# Tuning a minibinder against a Nocardiaceae PAS domain-containing protein

The target was a PAS domain-containing protein from Nocardiaceae.

Target sequence: MSAQAEYEERRRPTPETPLGYLEQLPALVLLERLPVPVLAVENDGTVVHANSAFEEMLGHPVASLRGRPVSEFLNLDDAPAGADAVEHLRESATTPVDLAHQDGSRVRALVSRPILRRQDDPVTLVCFHDVTEQLWNGGRAPGF

Starting minibinder: HIKKLSESKKFIYTDEYGDKFFLTFTIIPIQSDDDEDPYLGQLLELELEEYDEDEEDEDIEEVTADNIYDAYKDLVDRVKEKFKKLQ

This is the structural model for those sequences.
């Protein structure tokens, strides 16, 4: 009876999709266990995945996010689209970005990329740190 | 202030399949200009490398998915304490 358990093979799924690729990344499992909002996007800006912390930050269930352009959640009058939206996130590392909460309110967040990746990777992972209260409660902009 | 108060720590991460990696967390504090609340927030950078038994130092702490949150939290707390000491 237990012989099959003793000979159990270790297996990783062969990736056939961007989500399948993500599920094989050890980093994704780690990031799911952290209280850090995480978003995964394809190079064309299509959302592939978000963790629970991201869902809590913006109020969007991950099932409602997948397949949608990330630009829908950038709270900018002239939001970049497609690959330009991904580049916007890459350029914003030390400057907060504006994000749109499901209820219409504004969320300000710092953006980082947790893993150094080659440019030919099919997916970009970004992490956020919500600073909305810090910027609101500070009361004064830098240089006041 | 462009003073680096970052903290990095390297771990041995064992995944759900039993595969090992070198995992490095780097926590980078971001400062605001608000004198009353100068800690704006932090960024997380994470690096995974293939495990190399020849590069293992006996002092490297091991982690899994079950305790990775505590490892992250401890590092963030150290960054915040270093930041407070310089205020």
């Amino acid at each position: 009876m237990s012989a099959q358990a003793e000979y159990e093979e270790r297996r990783r799924p062969t990736p056939e999709t961007p989500l399948g690729y993500l599920e094989q990344l050890p980093a994704l499992v780690l990031l799911e266990r952290l209280p850090v909002p995480v978003l995964a996007v394809e190079n064309d800006g299509t959302v592939v995945h978000a963790n629970s912390a991201f869902e809590e930050m913006l109020g969007h269930p991950v099932a409602s996010l997948r397949g949608r352009p990330v630009s829908e959640f950038l709270n900018l009058d002239d939001a970049p689209a497609g690959a330009d939206a991904v580049e916007h996130l890459r350029e914003s590392a030390t400057t907060p970005v504006d994000l749109a909460h499901q209820d219409g309110s504004r969320v300000r967040a710092l953006v980082s990329r947790p893993i150094l990746r080659r440019q030919d990777d099919p997916v970009t992972l970004v992490c956020f740190h919500d600073v909305t209260e810090q910027l609101w409660n500070g009361g004064r902009a830098p240089g006041f | 202030h462009i003073k680096k108060l970052s903290e990095s720590k390297k771990f041995i991460y064992t995944d759900e399949y039993g595969d090992k990696f070198f995992l490095t967390f780097t926590i980078i504090p971001i400062q605001s200009d608000d004198d009353e609340d100068p800690y704006l927030g932090q960024l997380l950078e994470l690096e995974l490398e293939e495990y190399d038994e020849d590069e293992e130092d006996e002092d490297i702490e091991e982690v899994t998915a079950d305790n990775i949150y505590d490892a992250y939290k401890d590092l963030v707390d150290r960054v915040k304490e270093k930041f407070k000491k310089l205020q």

Every structure here, and every verdict on whether binding rose, fell or held steady, came from computation rather than measurement.

## H1S + K3I + P38K + Q42P

The first mutant was a better predicted binder than the starting design and became the running best. The pose shifted. In a binder loop, Lys38 reached target Gly138 and Gly139, while Pro42 formed a backbone hydrogen bond to target His129, which Gln42 had only grazed. Binder Gly41 added backbone hydrogen bonds to target His129 and Gln134. Positions 1 and 3 made no steady contact. Proline may have steadied the loop, but no substitution can be credited alone.

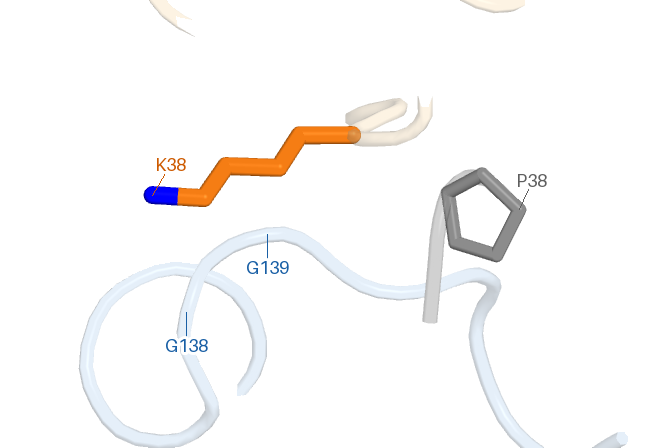
P38K beside target Gly138 and Gly139, with the old side chain gray, the new one orange and target residues blue. Each close-up shows one of several predicted models, with close polar atoms joined by dashes; only those that persist from model to model count as bonds in the text.

## D15E + P42N

This pair was predicted to be severely damaging. The mutant could not be placed reliably on the target, so its contacts are unknown. Binder Asp15 had merely brushed target Pro26, making the loss of proline's rigidity beside His129 the likelier cause.

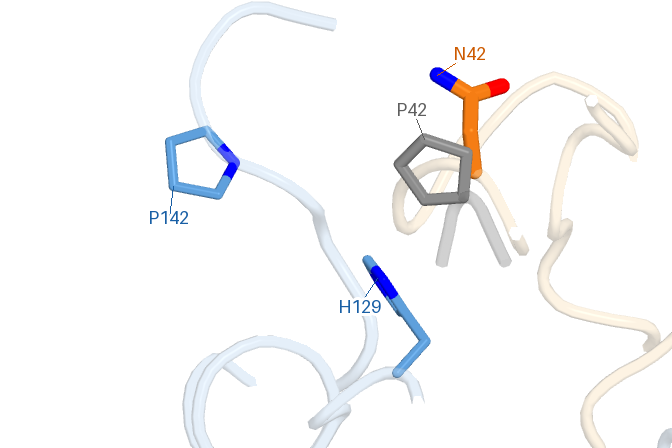
P42N with target His129 and Pro142.

## Y17N + A65D

These loop substitutions were predicted to be tolerated, leaving the running best unchanged. Asn17 gave up the tyrosine's packing on target Tyr7. Asp65, like alanine, lay against target Arg33 and hydrogen-bonded to it through the backbone, but its charge brought no new salt bridge.

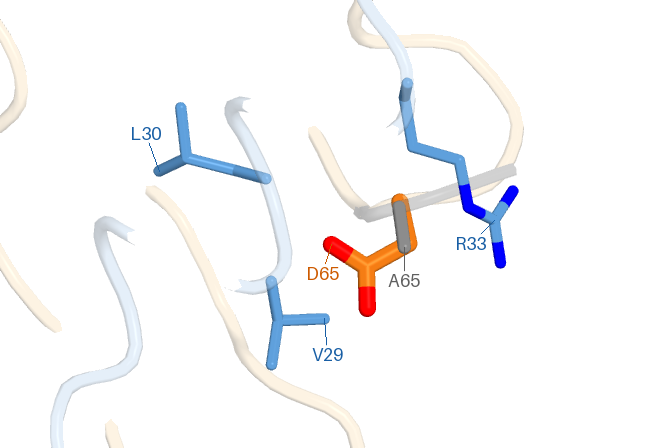
A65D with target Val29, Leu30 and Arg33.

## F83L

F83L made little difference to predicted binding and was not kept. Phe83, in the binder's helix, had rested on Phe144 at the very end of the target, and leucine lost that contact. The aromatic pairing was apparently dispensable.

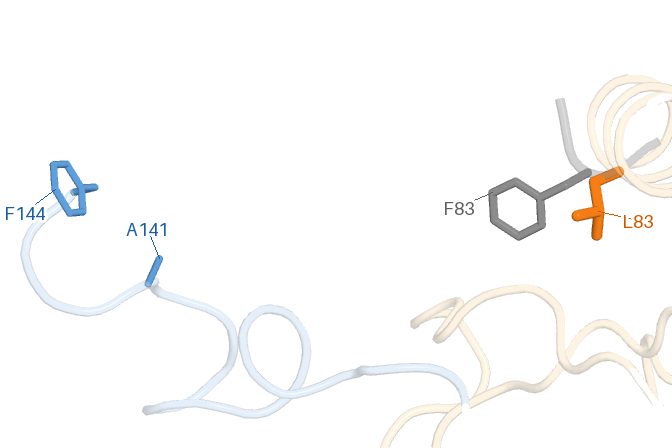
F83L with target Ala141 and Phe144.

## I28L + P29E

Predicted to be advantageous, this pair became part of the running best. Neither old residue, on the binder's second strand, had steadily touched the target. Leu28 now just reached target Thr94 and Glu29 made no steady contact, but binder Pro42 and Leu43 gained packing on target His129 and Thr94, respectively. Removing proline may have let the strand settle, an indirect effect that was never isolated.

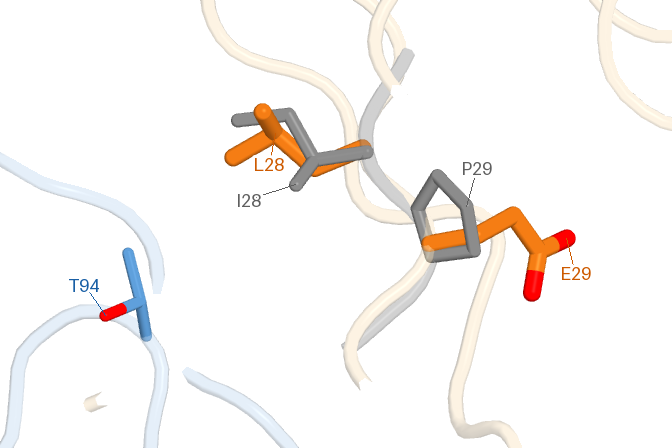
I28L + P29E near target Thr94.

## Y69A

Y69A gave a better predicted binder and was carried forward. Tyr69, in the binder's helix, had packed against target Leu34 and Pro35, whereas alanine only skimmed Arg33 and Pro35. Binder Tyr72 also lost contact with Leu34. Reduced contact does not explain the gain, though the bulky ring may have crowded this spot.

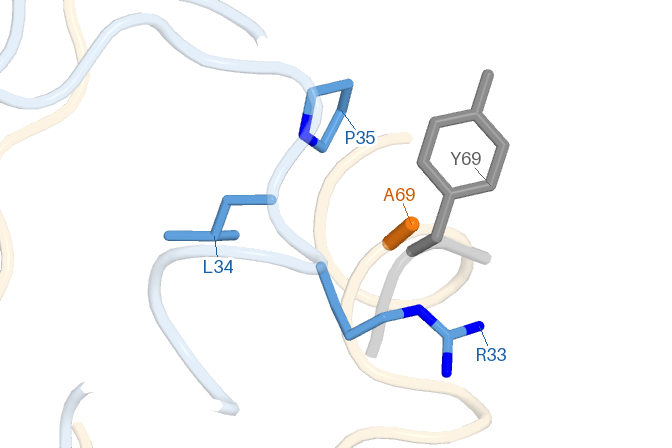
Y69A with target Arg33, Leu34 and Pro35.

## E45H + A65L

This mutant was a poorer predicted binder than the running best. On the binder's third strand, His45 preserved glutamate's packing on target Ser112 and Arg113 and its hydrogen bond to the Arg113 backbone, but lost the salt bridge. Leu65 reached target Val29 and Leu30, while neighboring binder Asp66 lost its salt bridge to Arg33. The extra hydrophobic contact probably could not repay the lost charge pairing.

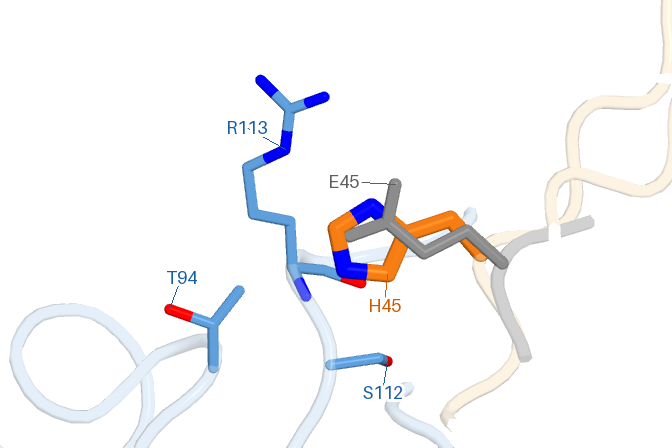
E45H with target Thr94, Ser112 and Arg113.

## F21Y + Y39F

These aromatic swaps were predicted to be damaging. Binder Tyr21 sat on target Pro26 as phenylalanine had, and Phe39 gained a backbone hydrogen bond to target Gln134, which Tyr39 had scarcely touched. However, binder Ile30 left target Leu110 and binder Leu40 lost its backbone hydrogen bond to His129. The cost may have come from these knock-on changes.

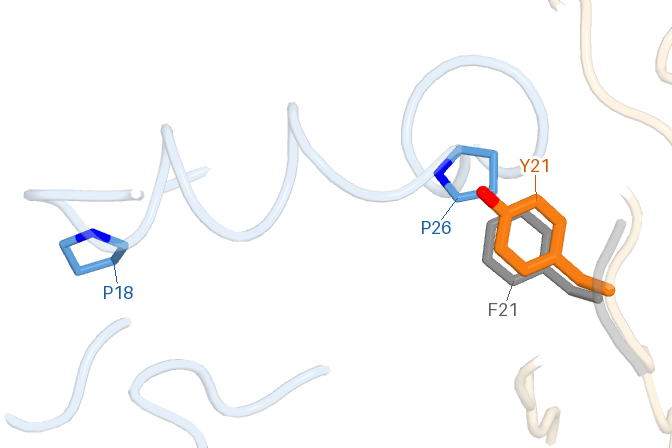
F21Y with target Pro18 and Pro26.

## L44M + E45W + E49W + Y72V

Together these made a far poorer predicted binder. Binder Met44 abandoned leucine's place against target Val36 and Cys127 for Phe144. Trp45 still packed on Ser112 and Arg113 but lost glutamate's polar bonds, and Val72 withdrew from target Pro35 and Val36. Trp49 gained packing on target Arg117, apparently too little to offset the disruption.

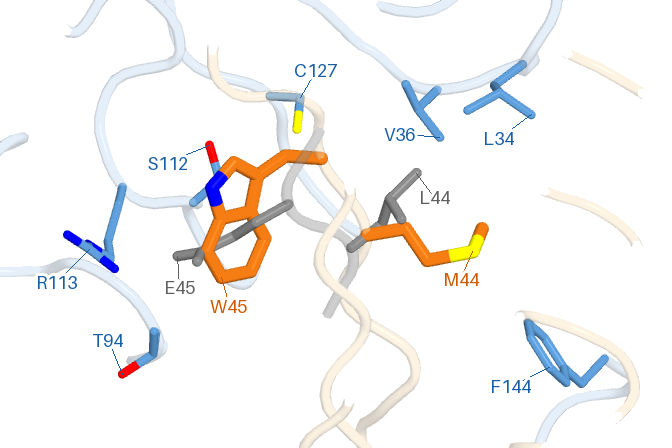
E45W + L44M with target residues including Val36, Ser112, Arg113, Cys127 and Phe144.

## L44I + E45D

Although chemically conservative, this pair was predicted to be highly damaging. Binder Ile44 still met target Val36 and Cys127. Asp45 kept the bonds to Arg113 and added a salt bridge to Arg117, but no longer packed on Ser112. The contacts explain little of so large a drop; perhaps isoleucine's branching or aspartate's shorter reach strained the strand.

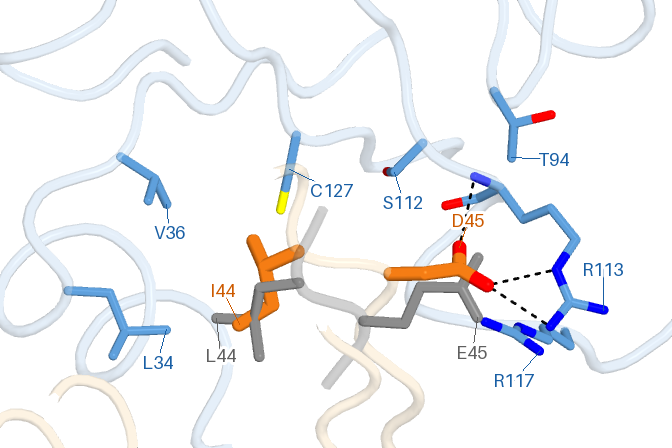
L44I + E45D with target residues including Val36, Ser112, Arg113, Arg117 and Cys127.

## E45F + I68M

The prediction for this mutant was a poorer binder. Phe45 covered target Thr94, Ser112 and Arg113 but could not reproduce glutamate's hydrogen bond or salt bridge. In the binder's helix, Met68 spread beyond Arg33 to target Leu30 and Leu34. Broader packing seemingly did not replace the polar interactions.

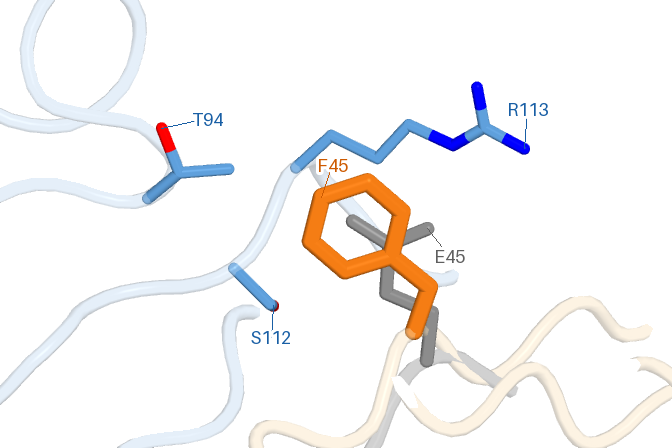
E45F with target Thr94, Ser112 and Arg113.

## S1T + I68E

S1T + I68E proved severely damaging in the prediction, and the pose moved. Thr1 lost serine's hydrogen bond to the backbone of target Thr94. Glu68 packed on target Val29 rather than Arg33, while binder Tyr13 and Leu23 came off target Leu30. A charge beside this hydrophobic patch may have displaced the binder, though S1T could share the blame.

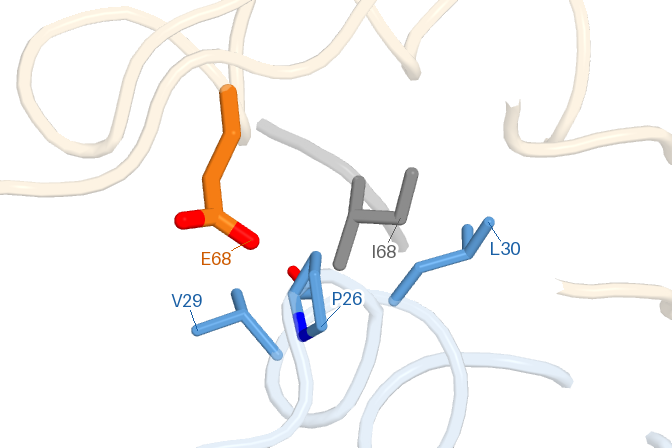
I68E with target Pro26, Val29 and Leu30, the old binder overlaid on the new pose.

## L40I

This substitution alone was predicted to be damaging. In its binder loop, Leu40 had nestled against target Leu110, Val131 and Leu135 and made a backbone hydrogen bond to His129. Isoleucine traded Val131 for Gln134, and the His129 bond passed to binder Gly41. Since the two side chains are isomers, shape probably mattered more than hydrophobicity.

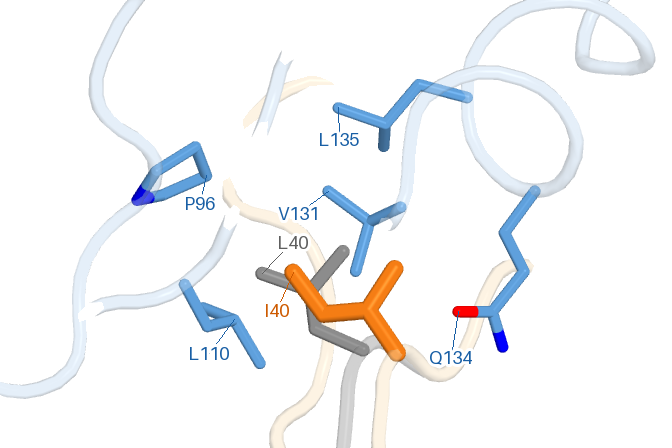
L40I with target Leu110, Val131, Gln134 and Leu135.

## E16V + E45L + L48M + A65Y

This combination yielded a much poorer predicted binder, with a shifted pose. Leu45 retained only the packing on target Ser112, and Tyr65 lost alanine's backbone hydrogen bond to target Arg33. Positions 16 and 48 had little contact before or after. Letting go of both target arginines was a plausible cause.

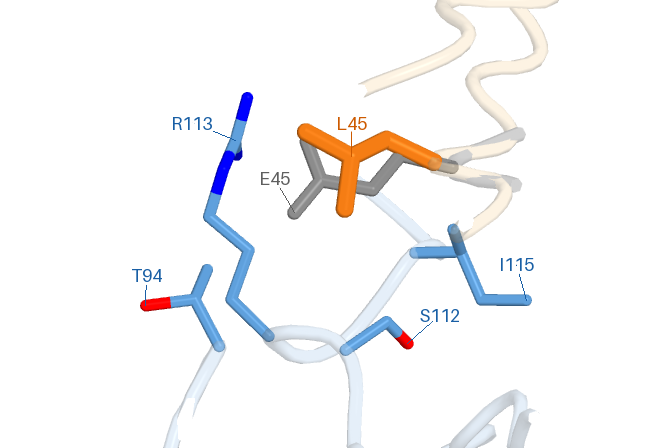
E45L with target Thr94, Ser112, Arg113 and Ile115.

## L28D + L40F

These substitutions were predicted to be damaging. Asp28 lost leucine's light contact with target Thr94 and Arg113, and binder Ser1, Ile30 and Leu43 all came away from Thr94. Phe40 kept the backbone hydrogen bond to His129 but left target Leu110, Val131 and Leu135 for Gln134, suggesting that the ring did not fit leucine's niche.

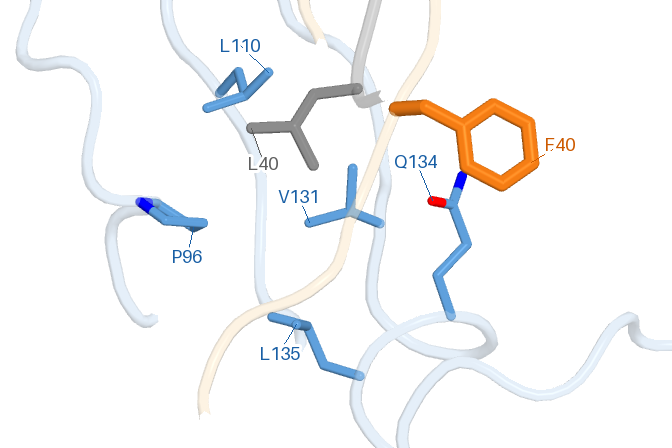
L40F with target Leu110, Val131, Gln134 and Leu135.

## L43R + E47S

A far poorer predicted binder resulted from this third-strand pair. Leu43 had lain across target Thr94, Leu110, Val111, Ser112 and Phe128, whereas arginine packed only on Ala93 and Ser112. Ser47 lost glutamate's salt bridge to target Arg117. Placing a charge on a largely nonpolar surface and removing a matched charge nearby could each have contributed.

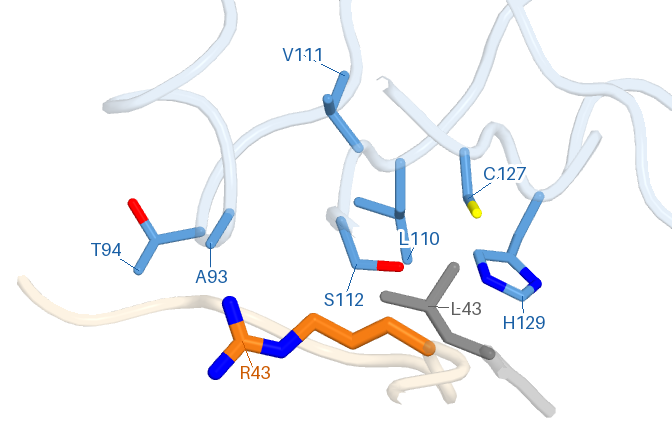
L43R with target residues including Ala93, Thr94, Leu110, Val111 and Ser112.

## L28P + A69G

The prediction marked this pair as damaging. Pro28 lost leucine's light target contacts, and Gly69 grazed only target Pro35, no longer Arg33. Binder Ile30 and Leu44 came off target Leu110 and Cys127, respectively. Proline disrupts strands and glycine loosens helices, so either may have unsettled the binder's fold.

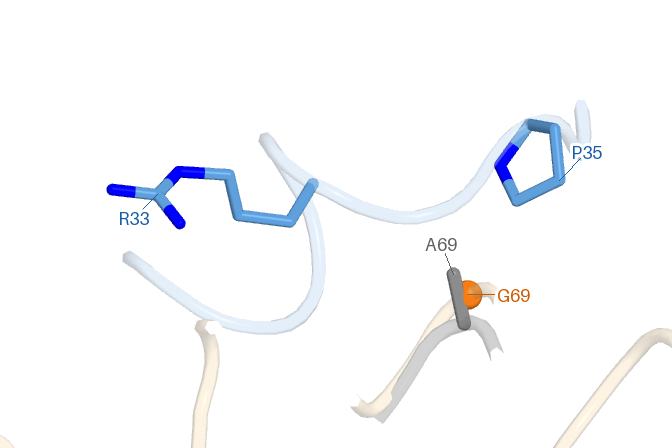
A69G with target Arg33 and Pro35.

## S6E

S6E was predicted to be tolerated and was not adopted. Ser6, on the binder's first strand, had no steady target contact, while glutamate formed a salt bridge to target Arg113. That arginine already paired with binder Glu45, which may be why another partner added little.

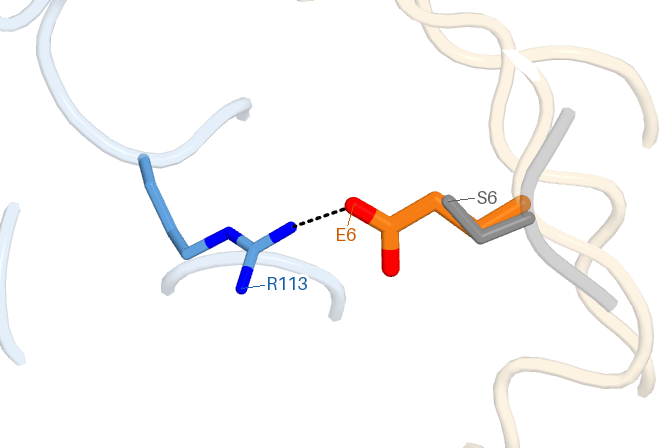
S6E with target Arg113.

## The final design

The best design overall carried H1S + K3I + I28L + P29E + P38K + Q42P + Y69A. It was a far better predicted binder than the start, with a confidently modelled interface.

Final sequence: SIIKLSESKKFIYTDEYGDKFFLTFTILEIQSDDDEDKYLGPLLELELEEYDEDEEDEDIEEVTADNIADAYKDLVDRVKEKFKKLQ

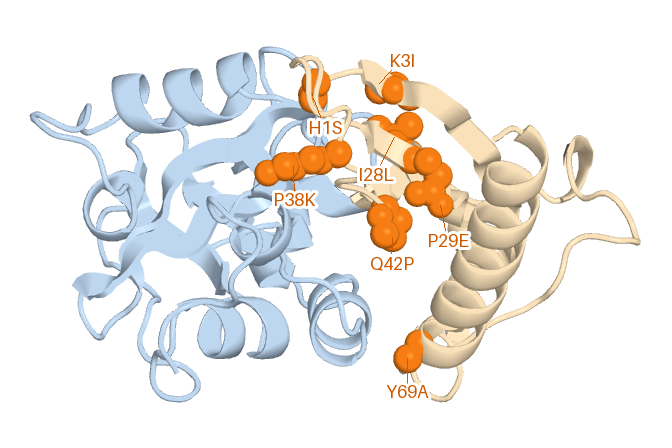
The final complex, with the target pale blue, the binder pale orange and side chains that differ from the start as orange spheres.

## What this target wants

The predictions favor an interface built on the binder's third strand and the loop before it. They favor leucine at 40 against target Leu110, Val131 and Leu135, proline at 42 beside His129, and leucines at 43, 44 and 46 across the nonpolar surface that includes Val36, Leu110, Ile115 and Cys127. Glutamates at 45 and 47 complement target Arg113 and Arg117. Every mutant that replaced Glu45 fared worse, though each carried other substitutions too.

Around the target's Pro26 to Val36 stretch, the favored binder offers hydrophobic side chains at 13, 21, 23, 68 and 72, Asp66 to pair with Arg33, and a small residue at 65. Alanine is preferred to tyrosine at 69. Binder Ser1, Ile3 and Ile30 gather around target Thr94.

The predictions argue against isoleucine at 40 and, less certainly because the substitutions came in groups, against phenylalanine at 40, charges at 43 or 68, bulk at 65, proline at 28 and glycine at 69. An extra contact alone is no reason to expect a better binder.